# Side-chain replacements in a minibinder for a GT2 glycosyltransferase

The starting design is a 67-residue minibinder that lays two short strands against a GT2-family glycosyltransferase from Ligilactobacillus.

Target sequence, possibly a single domain of the enzyme: MVKVSIGVPVYNVEVYLRECLDSIMNQTFKDFEVIMVDNGSTDNSFNICQEYVARDKRFKLIHQENKGLAGARNTCLKYMHSEYTTWIDSDDVVNNNYLERLLTVQAETGADIVKY

Starting design: RPARRVVPSADTPPFLVAPPAGVDMTPRETNARLLVEIDRLRGELTVAEIVREFAAKNGLAFAEVPQ

This is the structural model for those sequences.
């Protein structure tokens, strides 16, 4: 079972999405799954998500009609397998040590919620 | 022209939710409730303030990654 489930709601972010997903794929901490929920995108976002599913088994994709951000988040939560959960915005890029830093602080402090 | 298209706004705060010790709330429930509070109180409080208050109210331990 993977250590961390990452939720990535996706809606019309074709311009930024590859950089985001690359930053997730290249994390120093490796034991994670990514739940991408395409929330009814009308641009190339869905196809980009499919590319990452084909490239890396840690990436999973659910396609749905647009149910707002809350709907996409709820679908992400439904499919997560890990009890450790985090979110990454599909138009953002995270540092290579994003997961490692969060998990290290959690392990050292025992905190239930760690803010980066 | 580097315009970001963010619809819906994907301004999700960078936090990790771990399985809570000694409380009757699942991580998924914690996550769902916390996101609702953030959406409700953003603009009135910073995300850090929201998360800290949420953790306190629910008996959850909160920490921040040091810069």
């Amino acid at each position: 079972m993977v250590k961390v489930s990452i939720g990535v709601p996706v809606y019309n972010v074709e311009v930024y999405l590859r950089e985001c997903l690359d930053s997730i794929m290249n994390q120093t901490f490796k034991d994670f799954e990514v739940i991408m929920v395409d929330n009814g995108s009308t641009d190339n976002s869905f196809n980009i998500c499919q590319e990452y599913v084909a490239r890396d088994k840690r990436f999973k994709l659910i396609h749905q009609e647009n149910k707002g951000l809350a709907g996409a988040r709820n679908t992400c939560l439904k499919y997560m397998h890990s009890e450790y959960t985090t979110w990454i915005d599909s138009d953002d890029v995270v540092n290579n040590n994003y997961l490692e830093r969060l998990l290290t602080v959690q392990a050292e402090t025992g905190a239930d919620i760690v803010k980066y | 022209r580097p315009a970001r298209r963010v619809v819906p706004s994907a301004d999700t705060p960078p936090f990790l939710v771990a399985p809570p010790a000694g409380v009757d709330m699942t991580p998924r429930e914690t996550n769902a409730r916390l996101l609702v509070e953030i959406d409700r109180l953003r603009g009135e409080l910073t995300v850090a303030e929201i998360v800290r208050e949420f953790a306190a109210k629910n008996g959850l331990a909160f920490a921040e990654v040091p810069q």

All structures and outcomes described here are computed predictions, untested by experiment. Target residues are always labelled as such; the rest belong to the binder.

The first strand, F15 to V17, forms backbone hydrogen bonds with target T85, T86 and V114. The second, F62 and A63, runs beside target I113 to K115. The first helix crosses target R73, L77 and W87, while the second faces target I113 and K115. Each mutant is made from, and compared with, the best design so far, called the template.

## 1. A3E and A55L

With A3E and A55L together, predicted binding gets much worse. A3, in the N-terminal loop, has no lasting target contact, and A55, in the second helix, only grazes target I113. The mutant cannot be placed reliably on the target, so contacts do not explain the loss or identify the replacement responsible. The starting design remains the template.

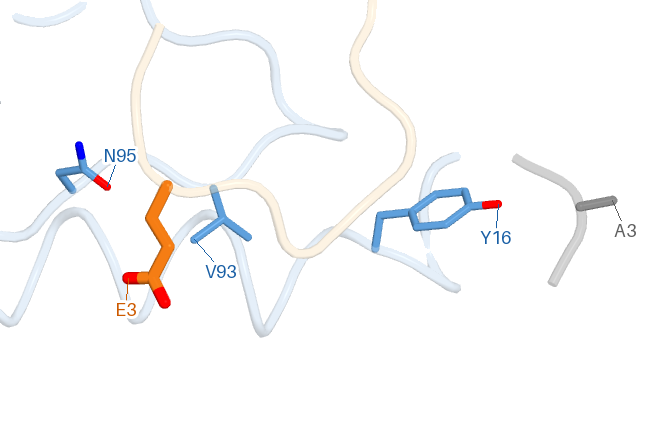
A3E laid onto the template's pose, with the old side chain gray, the new one orange, and target Y16, V93 and N95 blue. Here and below, any dashes link polar atoms that lie close in one sampled model; the text follows the consensus of the predictions, so the two can differ.

## 2. L16E and R28P

The L16E and R28P replacements sharply reduce predicted affinity and are dropped. In the template, L16 nestles among target Y84, L102, L103 and Q106, while R28 hydrogen-bonds to the backbone of target L77 and M80. No dependable bound arrangement emerges for the mutant. Burying a carboxylate in a largely nonpolar pocket could be costly, as could putting proline in the first helix, but the effects cannot be separated.

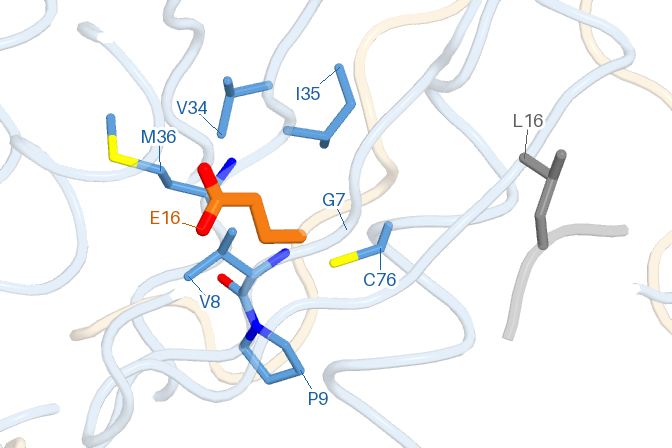
L16E laid onto the template's pose, with target residues including V8, P9, I35, M36 and C76.

## 3. L60K

The sequence containing L60K is predicted to bind more loosely. Both leucine and lysine at this loop position rest against target D112, but lysine forms no salt bridge with it, and the backbone of A21 loses its hydrogen bond to that aspartate. Placing opposite charges near each other appears insufficient here, and L60 stays.

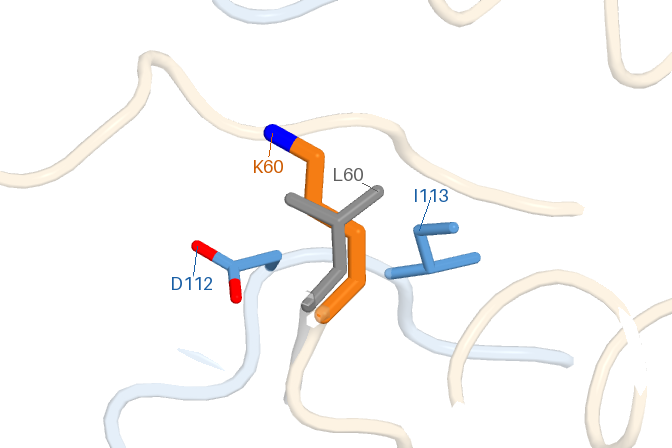
L60K beside target D112 and I113.

## 4. V7E and S9G

V7E and S9G are expected to strengthen the complex, and both enter the template. Neither position in the N-terminal loop holds a steady target contact before or after, so the contacts leave the gain unexplained. Altered charge or backbone freedom may contribute, but neither replacement can be credited alone.

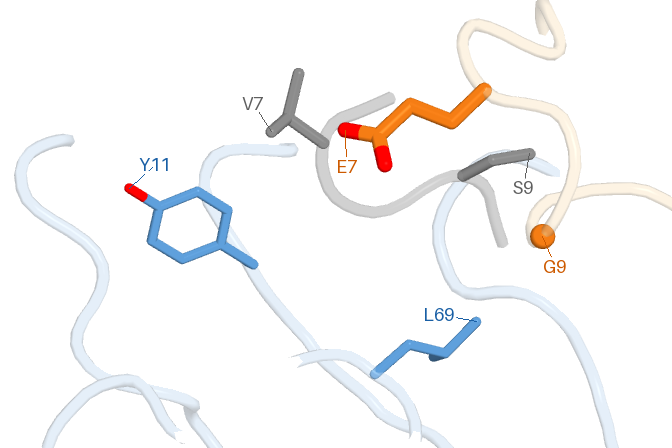
V7E and S9G with target Y11 and L69.

## 5. P13D

After P13D, the computed affinity is higher. The loop proline only brushes target W87, whereas aspartate forms a salt bridge with target R73, despite lying near the like charge of target D89. The preceding loop also adjusts: R4 and V6 gain backbone hydrogen bonds with target V93, and V6 meets target D92, while R4 leaves target Y16 and T12 releases target D89. The new pairings plausibly outweigh these losses. P13D is carried forward.

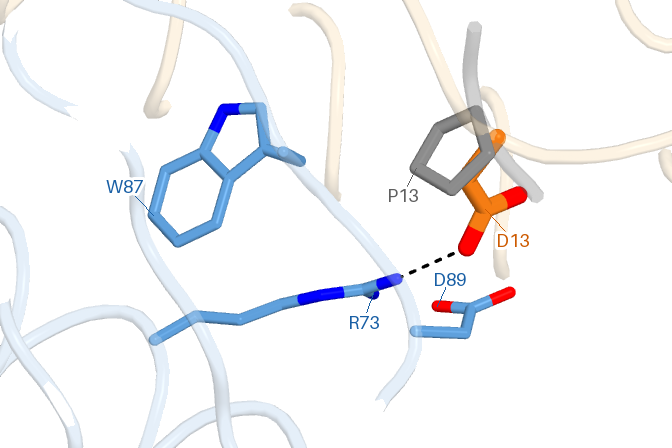
P13D with target R73, W87 and D89.

## 6. R5W

When it comes to R5W, modelled binding stays about where it was. Arginine at this loop position skims target V93 and N95; tryptophan lies against target V93 and V94. V6 also reaches target V94, but E7 loses a hydrogen bond to target N95. Added packing may simply offset the lost polar contact, and the template keeps R5.

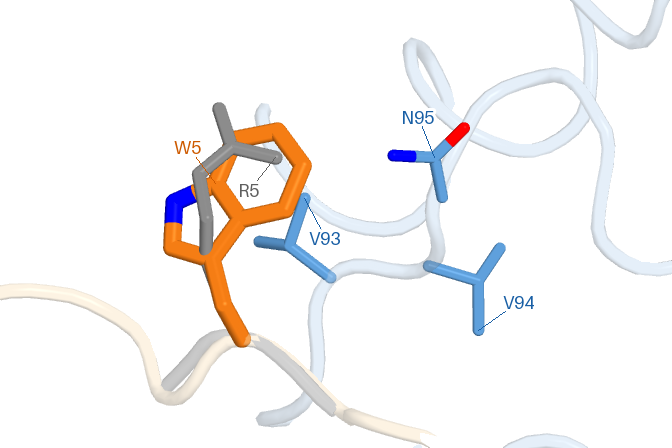
R5W alongside target V93, V94 and N95.

## 7. A18E

The A18E replacement reduces predicted affinity. Just beyond the first strand, alanine fits against target Y84, Q106 and D112 and pairs its backbone with that aspartate. Glutamate instead pairs with the backbone of target E83, bringing like charges together, and P14 loses its backbone bond to target Y116. This snug site between acidic residues seems ill suited to a longer, negative side chain. A18 is retained.

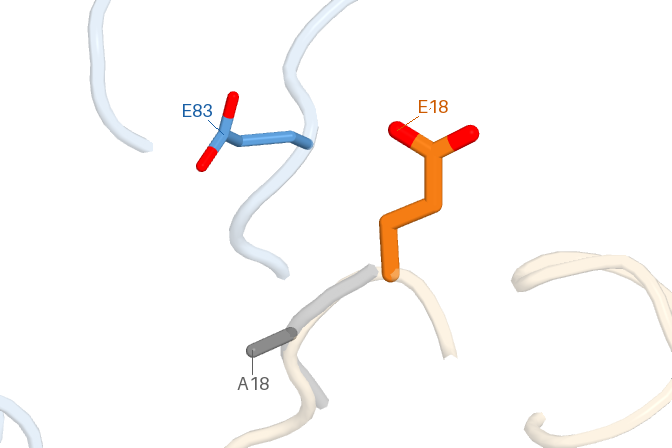
A18E near target E83, with the old binder laid onto the new pose.

## 8. A48S

The mutant carrying A48S is predicted to bind about as tightly as the template. Either side chain in the second helix makes only glancing contact with target K115. The added hydroxyl apparently finds no target partner, and the replacement is not kept.

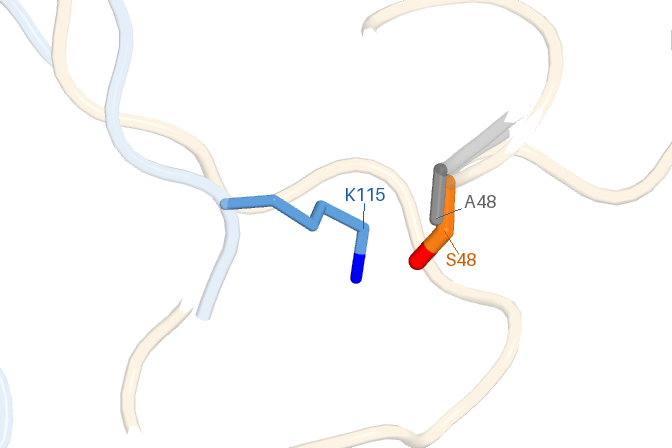
A48S beside target K115.

## 9. A63K

A63K is expected to leave the strength of the complex essentially unchanged. Lysine preserves the second strand's backbone bonds to target I113 and K115 and its contact with target T109, and also reaches target A111. Elsewhere, F62 gains contact with target I113 as L34 loses it. The position seems to work mainly through its backbone; A63 stays.

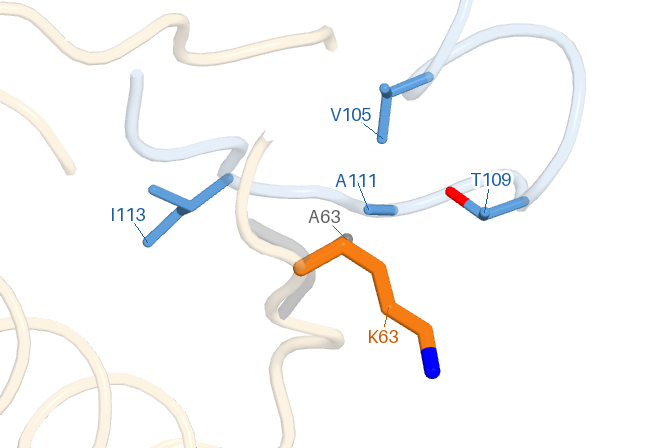
A63K with target V105, T109, A111 and I113.

## 10. V51W

After V51W, predicted affinity is far lower. Valine in the second helix sits against target I113, and tryptophan covers both target I113 and K115. However, F15 loses contact with those same residues, and the T12 backbone loses its bond to target K115. The bulky indole probably takes space that other parts of the binder use better. The template keeps V51.

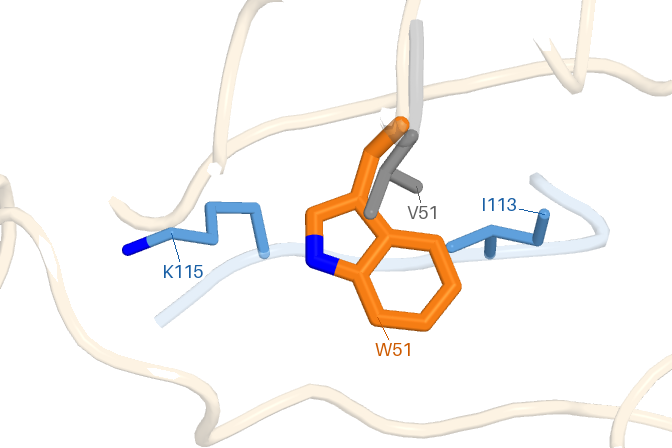
V51W against target I113 and K115.

## 11. V6L and R28Q

With V6L and R28Q, computed binding gets worse. V6 lies against target D92 and Y116 and pairs with the backbone of target V93, whereas leucine only skims target V93 and N95. Its loop neighbours R4, G9 and A10 lose backbone bonds too. In the first helix, glutamine lacks the hydrogen bond from R28 to the backbone of target L77. Either set of losses could matter, and neither replacement is kept.

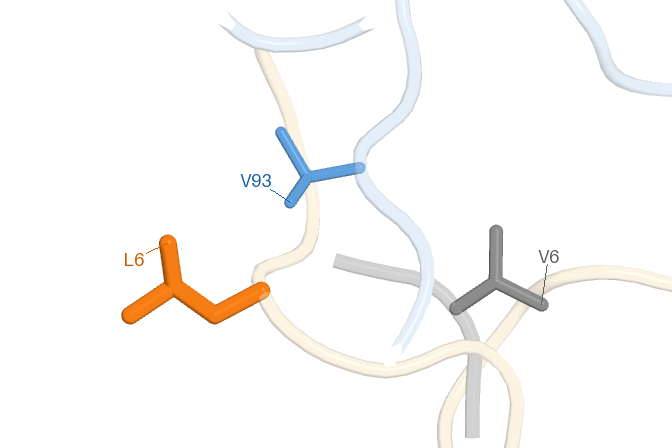
V6L near target V93, with the old binder laid onto the new pose.

## 12. P14N

The P14N replacement greatly enhances predicted affinity. Just before the first strand, both residues touch target Y98 and pair with the backbone of target Y116. Asparagine adds a hydrogen bond to the backbone of target W87, which a proline ring cannot offer. This likely helps fasten the loop between neighbouring segments of the target. P14N joins the template.

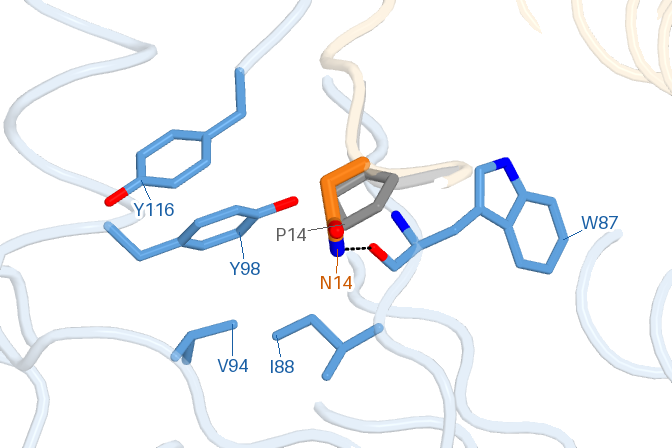
P14N among target W87, I88, V94, Y98 and Y116.

## 13. F15Q and N31W

The sequence containing F15Q and N31W is predicted to bind much more loosely. In the first strand, glutamine keeps the contacts with target T86, I113 and K115 but lacks the phenyl ring's packing against target W87. In the first helix, tryptophan still touches target L77 and W87 and bonds to target T85, but loses the hydrogen bond to target W87. Several N-terminal contacts also disappear. A poorer fit around the target's indole may be responsible, through either replacement or both. The pair is dropped.

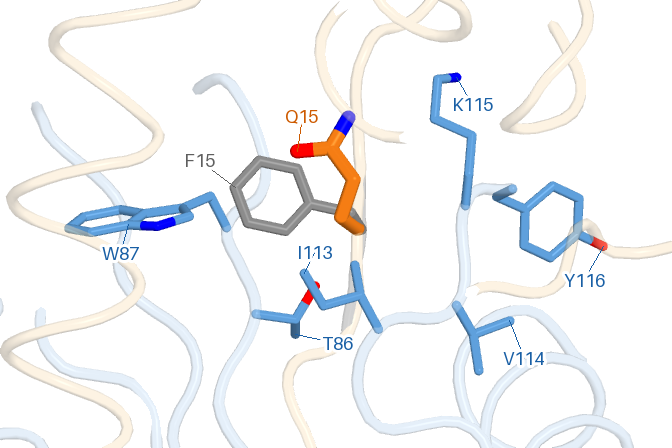
F15Q with target T86, W87 and I113 to Y116.

## 14. R28Q

R28Q alone is expected to leave the complex about as stable as before, and is not adopted. Arginine leans on target L77, while glutamine scarcely reaches it. This points toward V6L as the liability in mutant 11, though only tentatively, because R28 in the present template already lacks its earlier hydrogen bond.

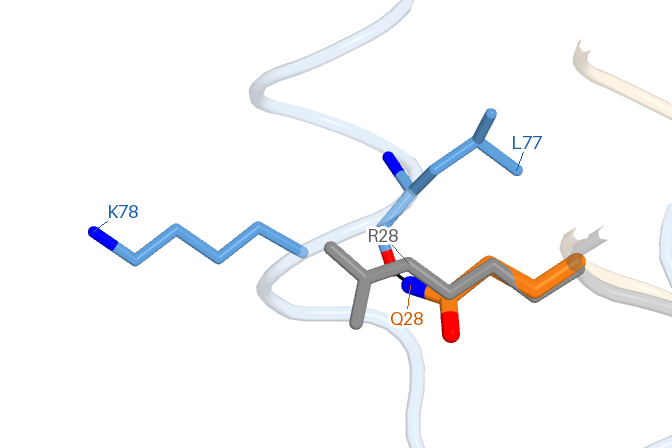
R28Q beside target L77 and K78.

## 15. P2Y

After P2Y, modelled affinity is much the same. Near the N-terminus, proline grazes target Y16, whereas tyrosine rests on target E19. N14 gains a hydrogen bond to target Y98, and R28 slips off target L77. These exchanges seem to offer little net benefit, and P2 remains.

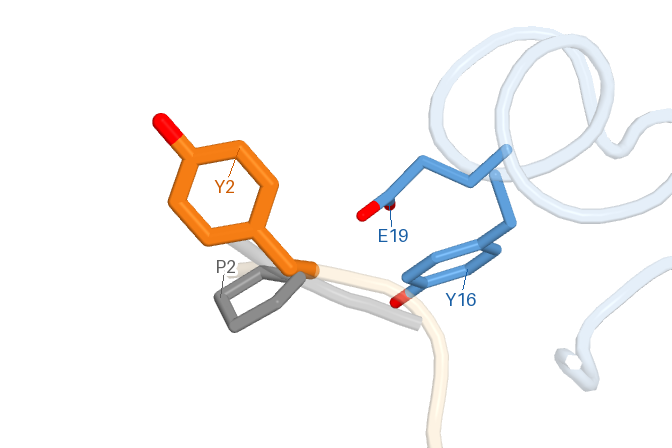
P2Y with target Y16 and E19.

## 16. N31S

In the case of N31S, predicted binding gets worse. From the first helix, asparagine touches target L77 and W87 and hydrogen-bonds to target T85 and W87. Serine keeps only the bond to target T85, probably because it is too short to span the site. A18 and A21 also lose contacts with target D112, and gains elsewhere, including a salt bridge from D39 to target R73, do not appear to compensate. N31 stays.

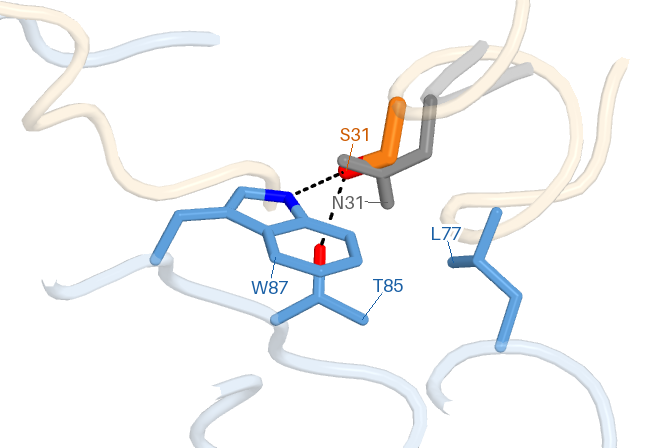
N31S with target L77, T85 and W87.

## 17. P66L

The P66L replacement is roughly neutral for predicted affinity. This C-terminal loop position bonds to target R101 through its backbone with either residue, which suggests that the side chain matters little. The template is unchanged.

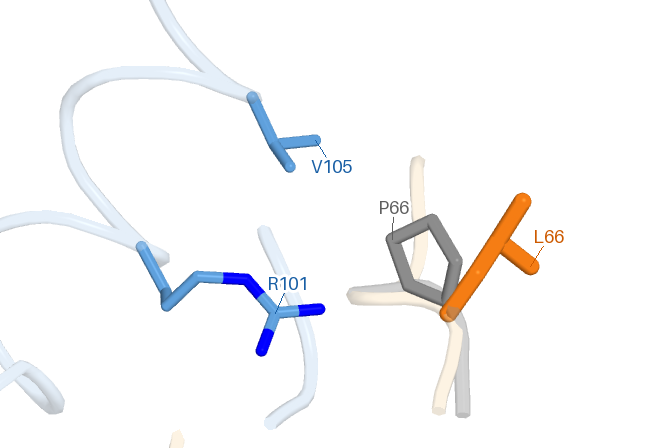
P66L near target R101 and V105.

## 18. L16M

The mutant carrying L16M is computed to bind with similar tightness. Methionine preserves the first strand's backbone bond to target V114 and its packing with target L102 and L103, trading target Y84 and Q106 for target V4. The pocket appears to accept another nonpolar side chain of similar size. L16 is retained.

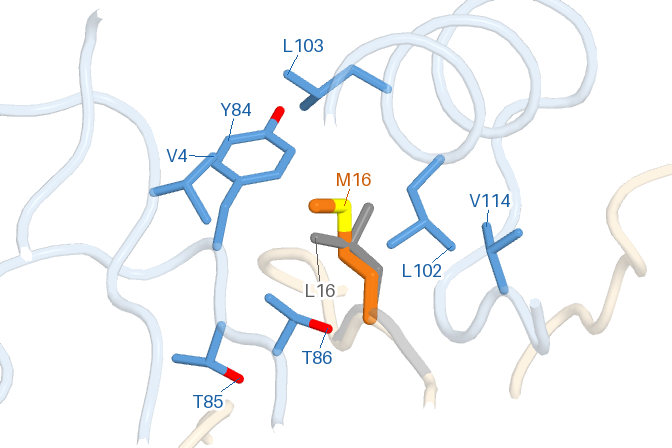
L16M among target residues including V4, Y84, L102, L103 and V114.

## 19. V51F

V51F is expected to weaken the complex. Phenylalanine in the second helix contacts target K115 in place of target I113, and F15 again loses touch with both. As with tryptophan, an aromatic ring here seems to crowd the first strand's phenylalanine. V51 stays.

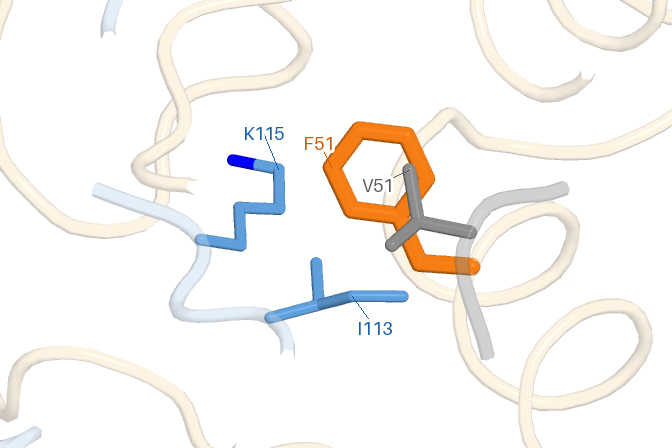
V51F against target I113 and K115.

## The final design and what the target favors

The best design in the series is mutant 12, which carries V7E, S9G, P13D and P14N. Its predicted binding is far better than that of the starting design, and its interface is modelled with confidence.

Final sequence: RPARRVEPGADTDNFLVAPPAGVDMTPRETNARLLVEIDRLRGELTVAEIVREFAAKNGLAFAEVPQ

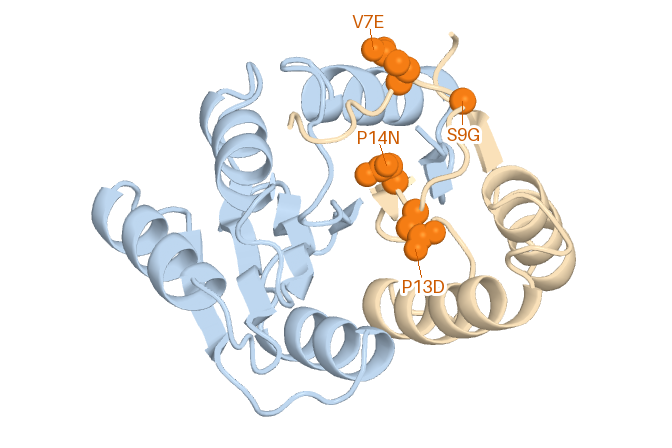
The whole final complex, with the target pale blue, the binder pale orange, and side chains that differ from the start as orange spheres.

The predictions favor a binder held by extensive backbone pairing: the N-terminal loop with target V93 and Y116, the first strand with target T85 and V114, and the second with target I113 and K115. The clearest side-chain gains are polar, with aspartate at binder position 13 facing target R73 and asparagine at 14 reaching the backbone of target W87. E7 and G9 are favored as a pair, for unclear reasons.

The modelled interface also prefers leucine or methionine at binder position 16, a small uncharged residue at 18, asparagine at 31 and a compact valine at 51. Keeping V6 and the aromatic F15 looks prudent, although that evidence comes from double mutants. Binder positions 2, 5, 48, 63 and 66 tolerate the replacements tried, and 28 accepts glutamine.

The predictions disfavor aromatic bulk at binder position 51, glutamate at 18, serine at 31 and lysine at 60, as well as the pairs A3E with A55L and L16E with R28P. Added contact from a larger side chain appears to be of little use when it displaces a well-seated neighbour.